Designing a nanobody against Si:dkey-33c12.4

The target is Si:dkey-33c12.4 from Percomorphaceae, possibly a single domain of it: VIQLDEAFVNMGNRLAASGQYEKAVKCFTEAIKFNPKEFKLFGNRSLCFERLQQYESALTDADVALSMEPNWIKGLFRKGKALCGLKRYYEASLIYKEVLRLESTKKTKV

The starting nanobody is: QVQLVESGGGSAQPGGSLRLSCAVSGSILRQAAMGWFRQAPGKQRELVARIWSGDGSTNYADSVKGRFTISRDNGWNTVYLQSNSLKPEDSAVYYCNVFEIDLEGDSVKFYWGQGTQVTVSS

Structure prediction before any mutation:
């Protein structure tokens, strides 16, 4: 049996996959009410906001996710893309440099 | 799509020098970290030197600092490793490597060359 919070996440994912980003935002917003410390939900909503060209909202959600999980690669991409949408390209380049630093450390550790 | 070909390896005496080159074919369209790794028999692959294409900053393994220098040409078609004051412990297969931002997949693409052998006589 799927609990109500899982139902909102599942519906949000399906809606986002079909391009219905406004409805997906509503589903993820409801899911966040049930699980406000799940950083991936803020990442999901950030992606939807970015696709809707609501870049300030996308940036805010990416920052919330990263406050919970600072090294989350997808979260860093969410922030970088939001910054690019806001035409803050230098800041976005610093985010992508940090992604490369993190990935190179993981892929090349002894 | 992106292909890396190392050259310049070979044999050297202790204290000698070798210049490794990595020809990069294809397009690197986004920000990337380019560099050299090495692997000696029975050991894990280790970073030797890396250069960031965005600002040119570099990183070196402690074991090569002051002896090796990474550089690149203006078009980023070739990455070089000038390896001076070579020691027997520098003997390894040297691999050219690129990590590139992939905005479509929200990930990093990585590419490795086939490797070039460096042998420093003991």
């Amino acid at each position: 049996v799927i609990q109500l919070d899982e139902a909102f996440v599942n519906m949000g994912n399906r809606l986002a996959a079909s391009g219905q980003y406004e409805k997906a935002v509503k589903c993820f917003t409801e899911a966040i009410k049930f699980n406000p410390k799940e950083f991936k939900l803020f990442g999901n909503r950030s992606l939807c906001f970015e696709r809707l060209q609501q870049y300030e909202s996308a940036l805010t959600d990416a920052d919330v996710a990263l406050s919970m999980e600072p090294n989350w690669i997808k979260g860093l991409f969410r922030k970088g893309k939001a910054l690019c949408g806001l035409k803050r390209y230098y800041e976005a380049s610093l985010i992508y440099k940090e992604v490369l630093r993190l990935e190179s450390t993981k892929k090349t550790k002894v | 799509q992106v292909q890396l070909v190392e050259s310049g390896g070979g044999s050297a005496q202790p204290g000698g020098s070798l210049r490794l080159s990595c020809a990069v074919s294809g397009s690197i369209l986004r920000q990337a970290a380019m560099g050299w790794f090495r692997q000696a028999p029975g050991k894990q692959r280790e970073l030797v030197a890396r250069i960031w294409s965005g600002d040119g900053s570099t990183n070196y393994a402690d074991s090569v600092k002051g002896r090796f220098t990474i550089s690149r040409d203006n078009g980023w078609n070739t990455v070089y490793l000038q390896s001076n004051s070579l020691k027997p412990e520098d003997s390894a297969v040297y691999y050219c490597n690129v990590f590139e931002i992939d905005l479509e997949g929200d990930s990093v693409k990585f590419y490795w060359g086939q490797g070039t052998q460096v042998t420093v006589s003991s």

The site is mostly helical. The binder's CDR3 lies across target F77, Y96, V99 and L100, near the positively charged R78 and K81, while CDR2 meets target K97 and the framework reaches the target's tail. Numbering runs sequentially along each chain and follows no antibody scheme. All structures and binding effects here are predicted by computer, and none is measured. Each variant is built on and compared with the working design, the best so far.

What happens with S to E at binder position 57? The predicted effect is positive, and this becomes the working design. In CDR2, serine makes a hydrogen bond to target K97, whereas glutamate forms a salt bridge with it. Pairing opposite charges probably suits this lysine better.

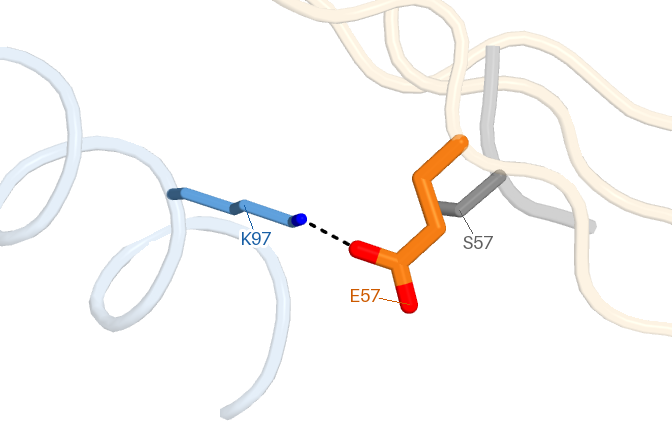
S to E at position 57 beside target K97, with the old side chain gray, the new one orange and target residues blue. These views use one predicted model apiece and draw its polar contacts as dashes; the description keeps to bonds found in a majority of the models.

How do S to F at position 107 and V to W at position 108 fare together? They bring a large predicted loss and are dropped. In CDR3, S107 only grazes target F77, while V108 rests against target L100 and E103. The variant has no reliable placement on the target. Two bulky rings may crowd the loop, but neither can be blamed individually.

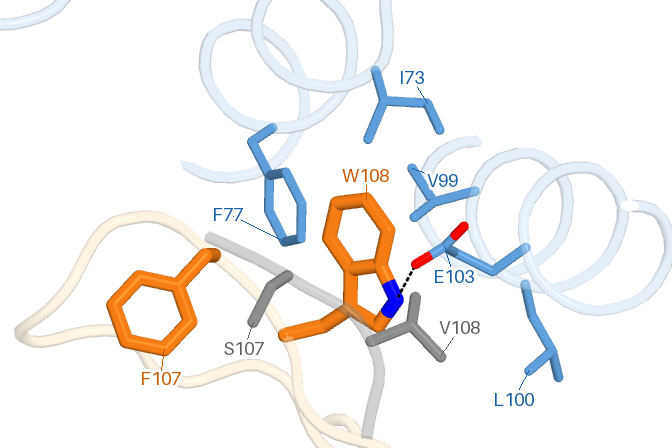
S to F at 107 and V to W at 108, with target I73, F77, V99, L100 and E103.

What does D to L at position 106 do? Predicted affinity is much lower, so aspartate stays. This CDR3 residue lies against target F77 and forms salt bridges with target R78 and K81. Leucine is similar in shape but uncharged, and the complex becomes uncertain, plausibly because those basic residues lose their partner.

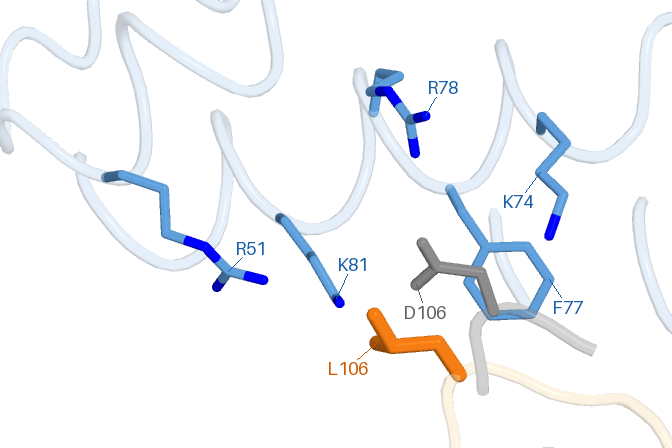
D to L at 106, laid onto the earlier pose, with target K74, F77, R78 and K81.

What about I to Y at position 101? This variant scores far below the working design and is set aside. The CDR3 isoleucine sits in a hydrophobic patch of target F77, Y96, V99 and L100. With tyrosine, no dependable binding arrangement emerges, suggesting that a long ring with a polar tip fits poorly.

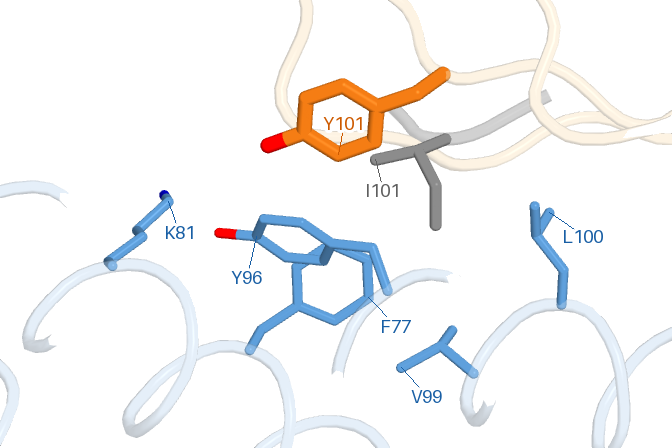
I to Y at 101, laid onto the earlier pose, with target F77, Y96, V99 and L100.

How does L to T at position 103 compare? It is expected to reduce affinity and is not kept. The CDR3 leucine touches target F77, K81 and Y96, and its backbone hydrogen-bonds to K81. Threonine preserves that bond and the Y96 contact but gives up the packing against F77 and K81, probably because it is shorter and more polar.

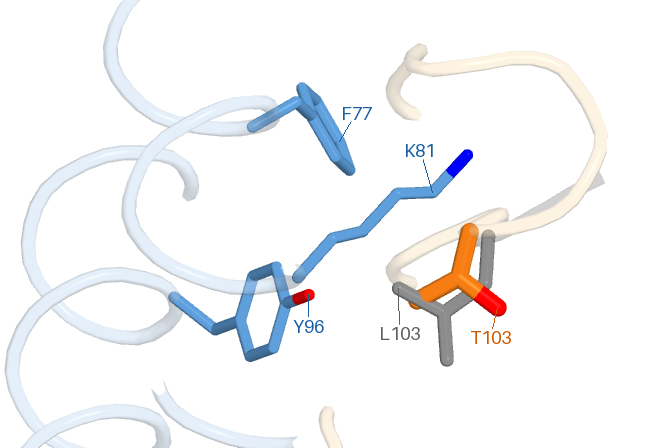
L to T at 103, with target F77, K81 and Y96.

What follows from I to V at position 101 with D to P at position 106? The predicted effect is strongly negative, and both are discarded. Valine offers the target's hydrophobic patch less surface, while proline removes the charge facing target R78 and K81 and constrains the backbone. Either could explain why the binder's position becomes unclear.

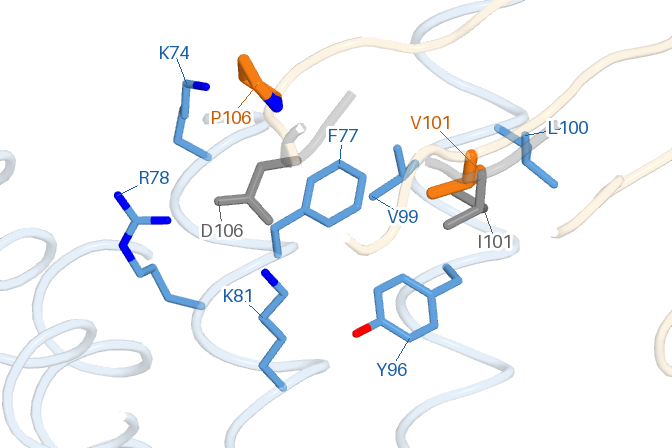
I to V at 101 and D to P at 106, laid onto the earlier pose, with target F77, R78, K81, Y96, V99 and L100.

What comes of F to N at position 110? There is a predicted gain, and the substitution joins E57 in the working design. The CDR3 phenylalanine rests on target K107, which the smaller, polar asparagine only brushes. The contacts do not explain the gain, but the ring appears dispensable.

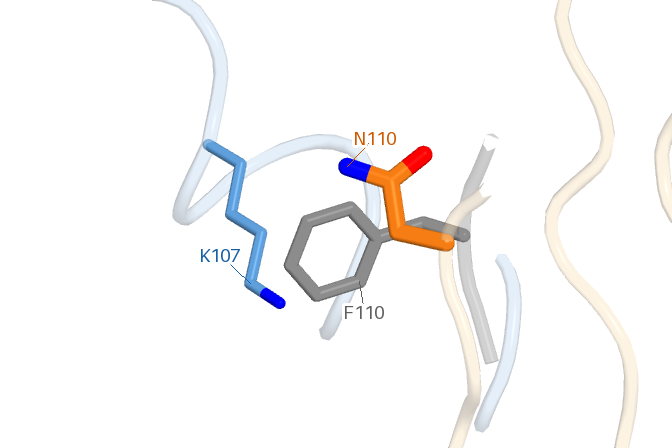
F to N at 110 beside target K107.

And G to N at position 54? Predicted affinity is essentially unchanged, so glycine remains. This CDR2 glycine has no lasting contact with the target. Asparagine hydrogen-bonds to the side chain and backbone of target S93 and lies against both S93 and K97. Extra contacts need not help, perhaps because these polar groups are equally well served by water.

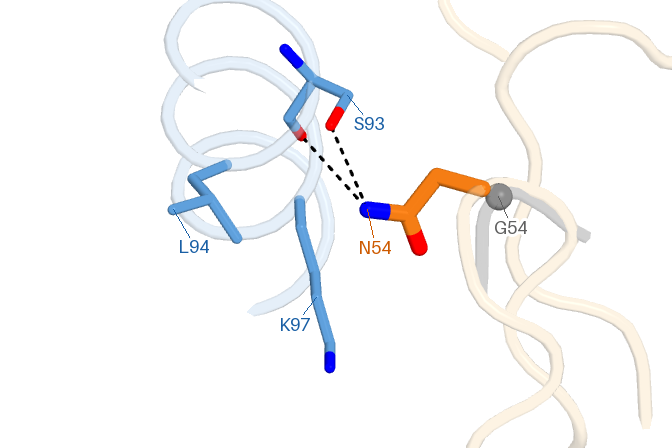
G to N at 54, with target S93, L94 and K97.

How does I to R at position 101 work alongside N to S at position 110? The pair is expected to reduce affinity sharply and is not carried forward. Arginine brings a charge to the target's hydrophobic patch, and serine replaces a residue that hardly reaches target K107. The resulting complex is poorly defined. Arginine is the likelier cause, though the two are not tested separately.

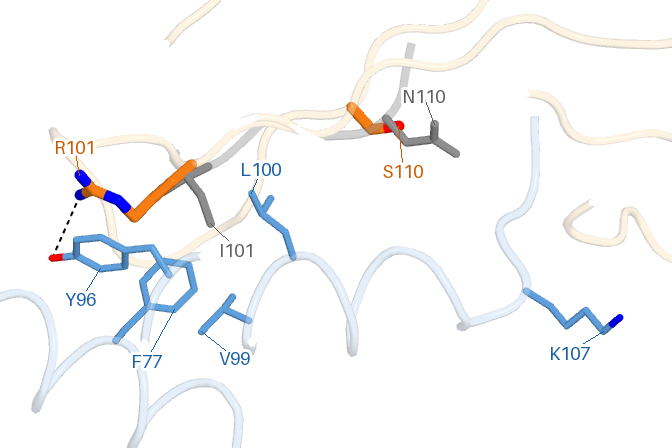
I to R at 101 and N to S at 110, with target F77, Y96, V99, L100 and K107.

What does D to P at position 106 do by itself? It produces a large predicted loss, and the working design stands. Proline cannot replace the salt bridges to target R78 and K81, and again no trustworthy pose appears. Since leucine gives a similar result, the missing charge is a plausible common cause. Proline alone could account for the earlier loss with V101, leaving valine's own effect unknown.

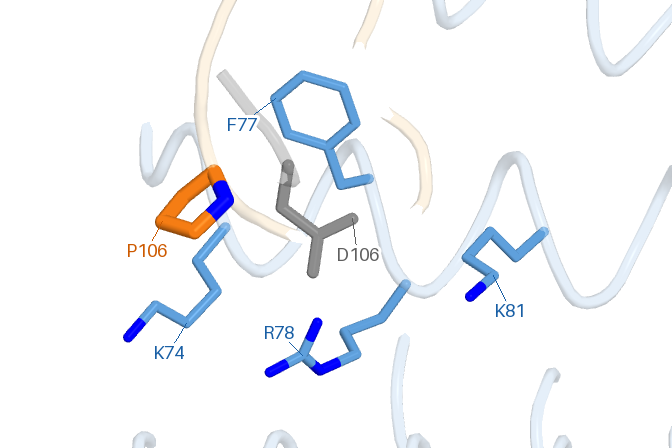
D to P at 106, with target K74, F77, R78 and K81.

What if I to W at position 101 is combined with D to S at position 106? Predicted affinity falls far lower, and neither is adopted. Tryptophan puts a double ring where isoleucine meets the hydrophobic patch, and neutral serine cannot form salt bridges with target R78 and K81. The binder finds no convincing position, and either substitution may be responsible.

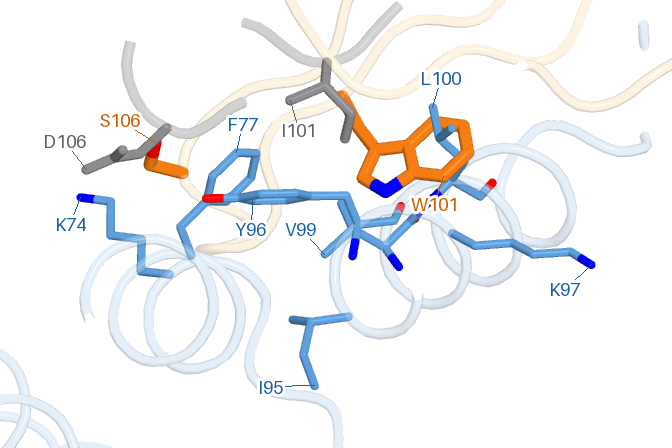
I to W at 101 and D to S at 106, laid onto the earlier pose, with target K74, F77, Y96, V99 and L100.

Where does A to Y at position 32 lead? The variant scores far below the working design, so alanine stays. At this CDR1 position both residues make only glancing contact with target L100, and binder F99 now packs against that leucine. These contacts leave the loss unexplained, although the larger side chain might disturb the binder's own loops.

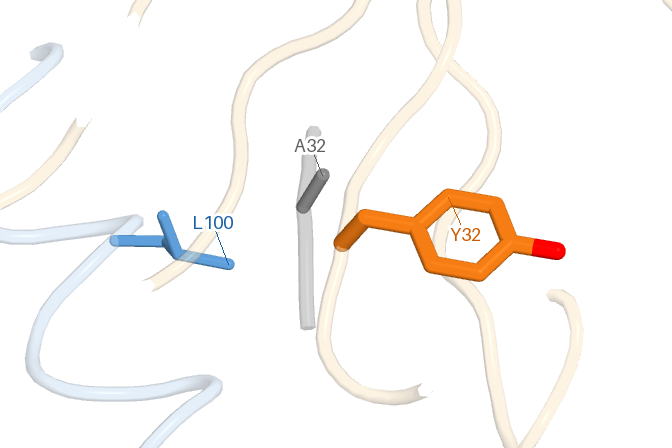
A to Y at 32 near target L100.

What is the effect of I to L at position 101? The predicted effect is negative, and isoleucine is retained. Leucine touches the same target residues, F77, Y96, V99 and L100. The two side chains differ only in where they branch, so the patch seems sensitive to shape as well as hydrophobicity.

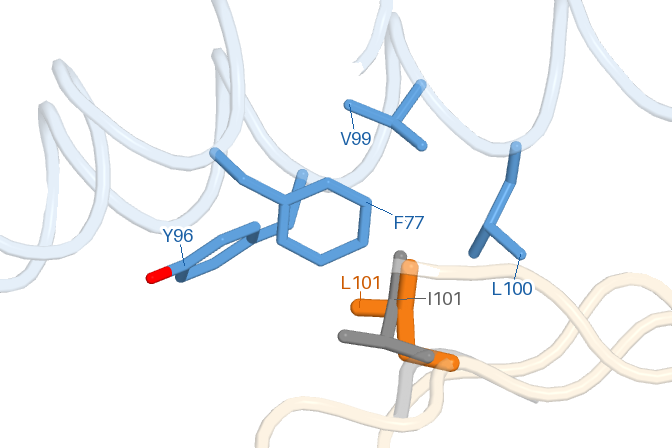
I to L at 101, with target F77, Y96, V99 and L100.

How do Q to H at position 31 and F to L at position 99 perform? Together they are expected to enhance affinity, and both enter the working design. In CDR1, histidine keeps glutamine's contact with target Y96 and adds S93. In CDR3, leucine keeps phenylalanine's contacts with target S104 and K107 and adds T108. Binder V108 and N110 also settle against target K107, with N110 hydrogen-bonding to its backbone. The fit may be closer overall, but the credit cannot be divided.

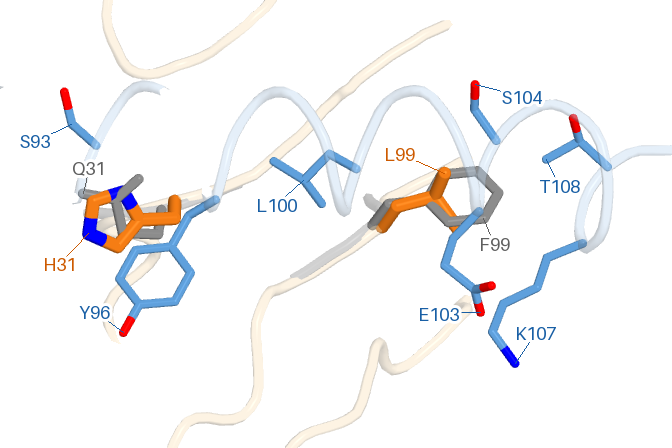
Q to H at 31 and F to L at 99, with target S93, Y96, S104, K107 and T108.

What results from L to W at position 99 with I to F at position 101? The predicted loss is large, and both are rejected. Phenylalanine touches the same patch as isoleucine, while tryptophan keeps target K107 but trades S104 and T108 for L100 and E103. Binder H31, F37 and W52 lose their contacts with target S93, T108 and R101, respectively. The added bulk may shift the whole binder.

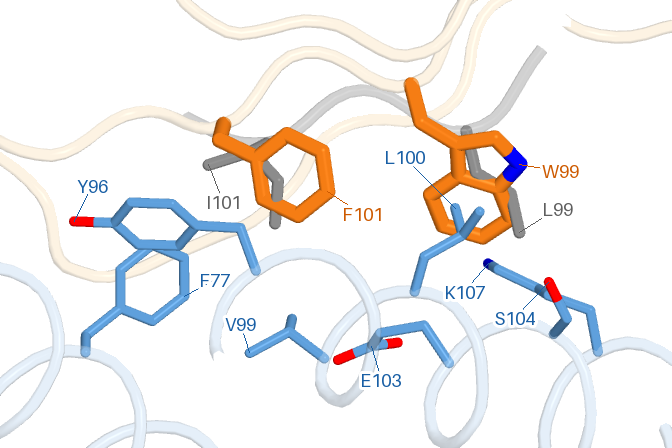
L to W at 99 and I to F at 101, with target F77, Y96, L100, E103, S104 and K107.

How about A to F at position 33 with L to M at position 103? Predicted affinity is lower, so the working design is unchanged. In CDR1, alanine scarcely meets target L100, whereas phenylalanine packs against K97 and L100. Methionine keeps leucine's contacts with target K81 and Y96 but, like threonine, loses F77. Binder R50 gains a hydrogen bond to target S104 and binder L99 reaches target L100, yet binder L99 and V108 leave target K107, and binder W52 leaves target R101. The lost packing may outweigh the new, though neither substitution is isolated.

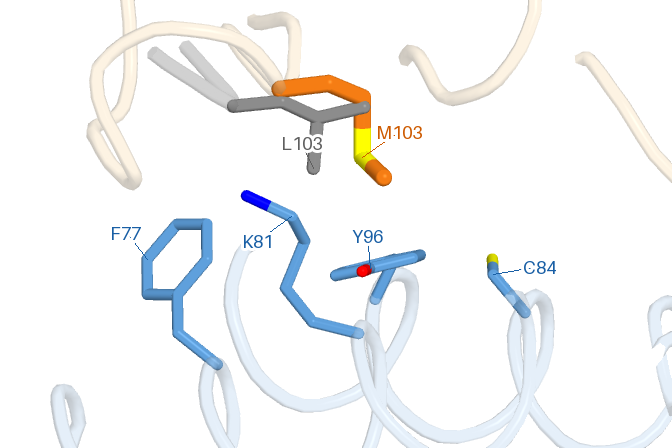
L to M at 103, with target F77, K81, C84 and Y96.

The best design carries H31, E57, L99 and N110. It scores far above the starting nanobody, and its modelled interface is a confident one. Its sequence is: QVQLVESGGGSAQPGGSLRLSCAVSGSILRHAAMGWFRQAPGKQRELVARIWSGDGETNYADSVKGRFTISRDNGWNTVYLQSNSLKPEDSAVYYCNVLEIDLEGDSVKNYWGQGTQVTVSS

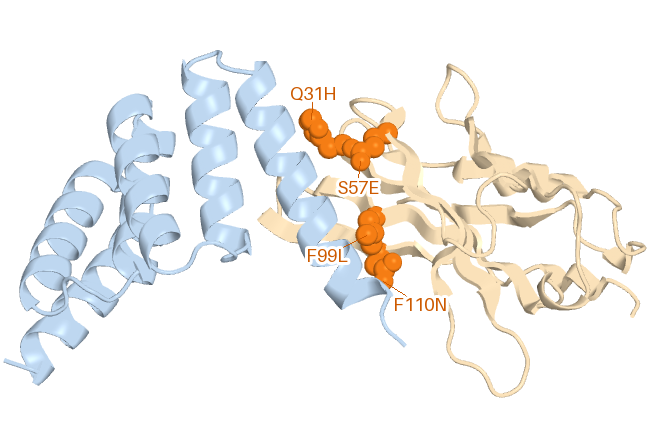
The whole final complex, with the target pale blue, the binder pale orange and side chains that differ from the start as orange spheres.

The predictions favor a closely fitting aliphatic core bordered by acidic residues. Isoleucine at binder position 101 suits the patch of target F77, Y96, V99 and L100, and leucine at 103 extends that packing to target K81. Aspartate at binder position 106 pairs with target R78 and K81, while binder D55 and E57 pair with target K97, beside the packing of binder W52. Around this core, the predictions favor histidine at 31 together with leucine at 99, and polar asparagine over phenylalanine at 110. They argue against removing the charge at 106, shortening the side chain at 103, or replacing isoleucine at 101, even with leucine. Added aromatic bulk also looks best avoided, since every variant introducing F, Y or W has lower predicted affinity, although most of those carry two substitutions.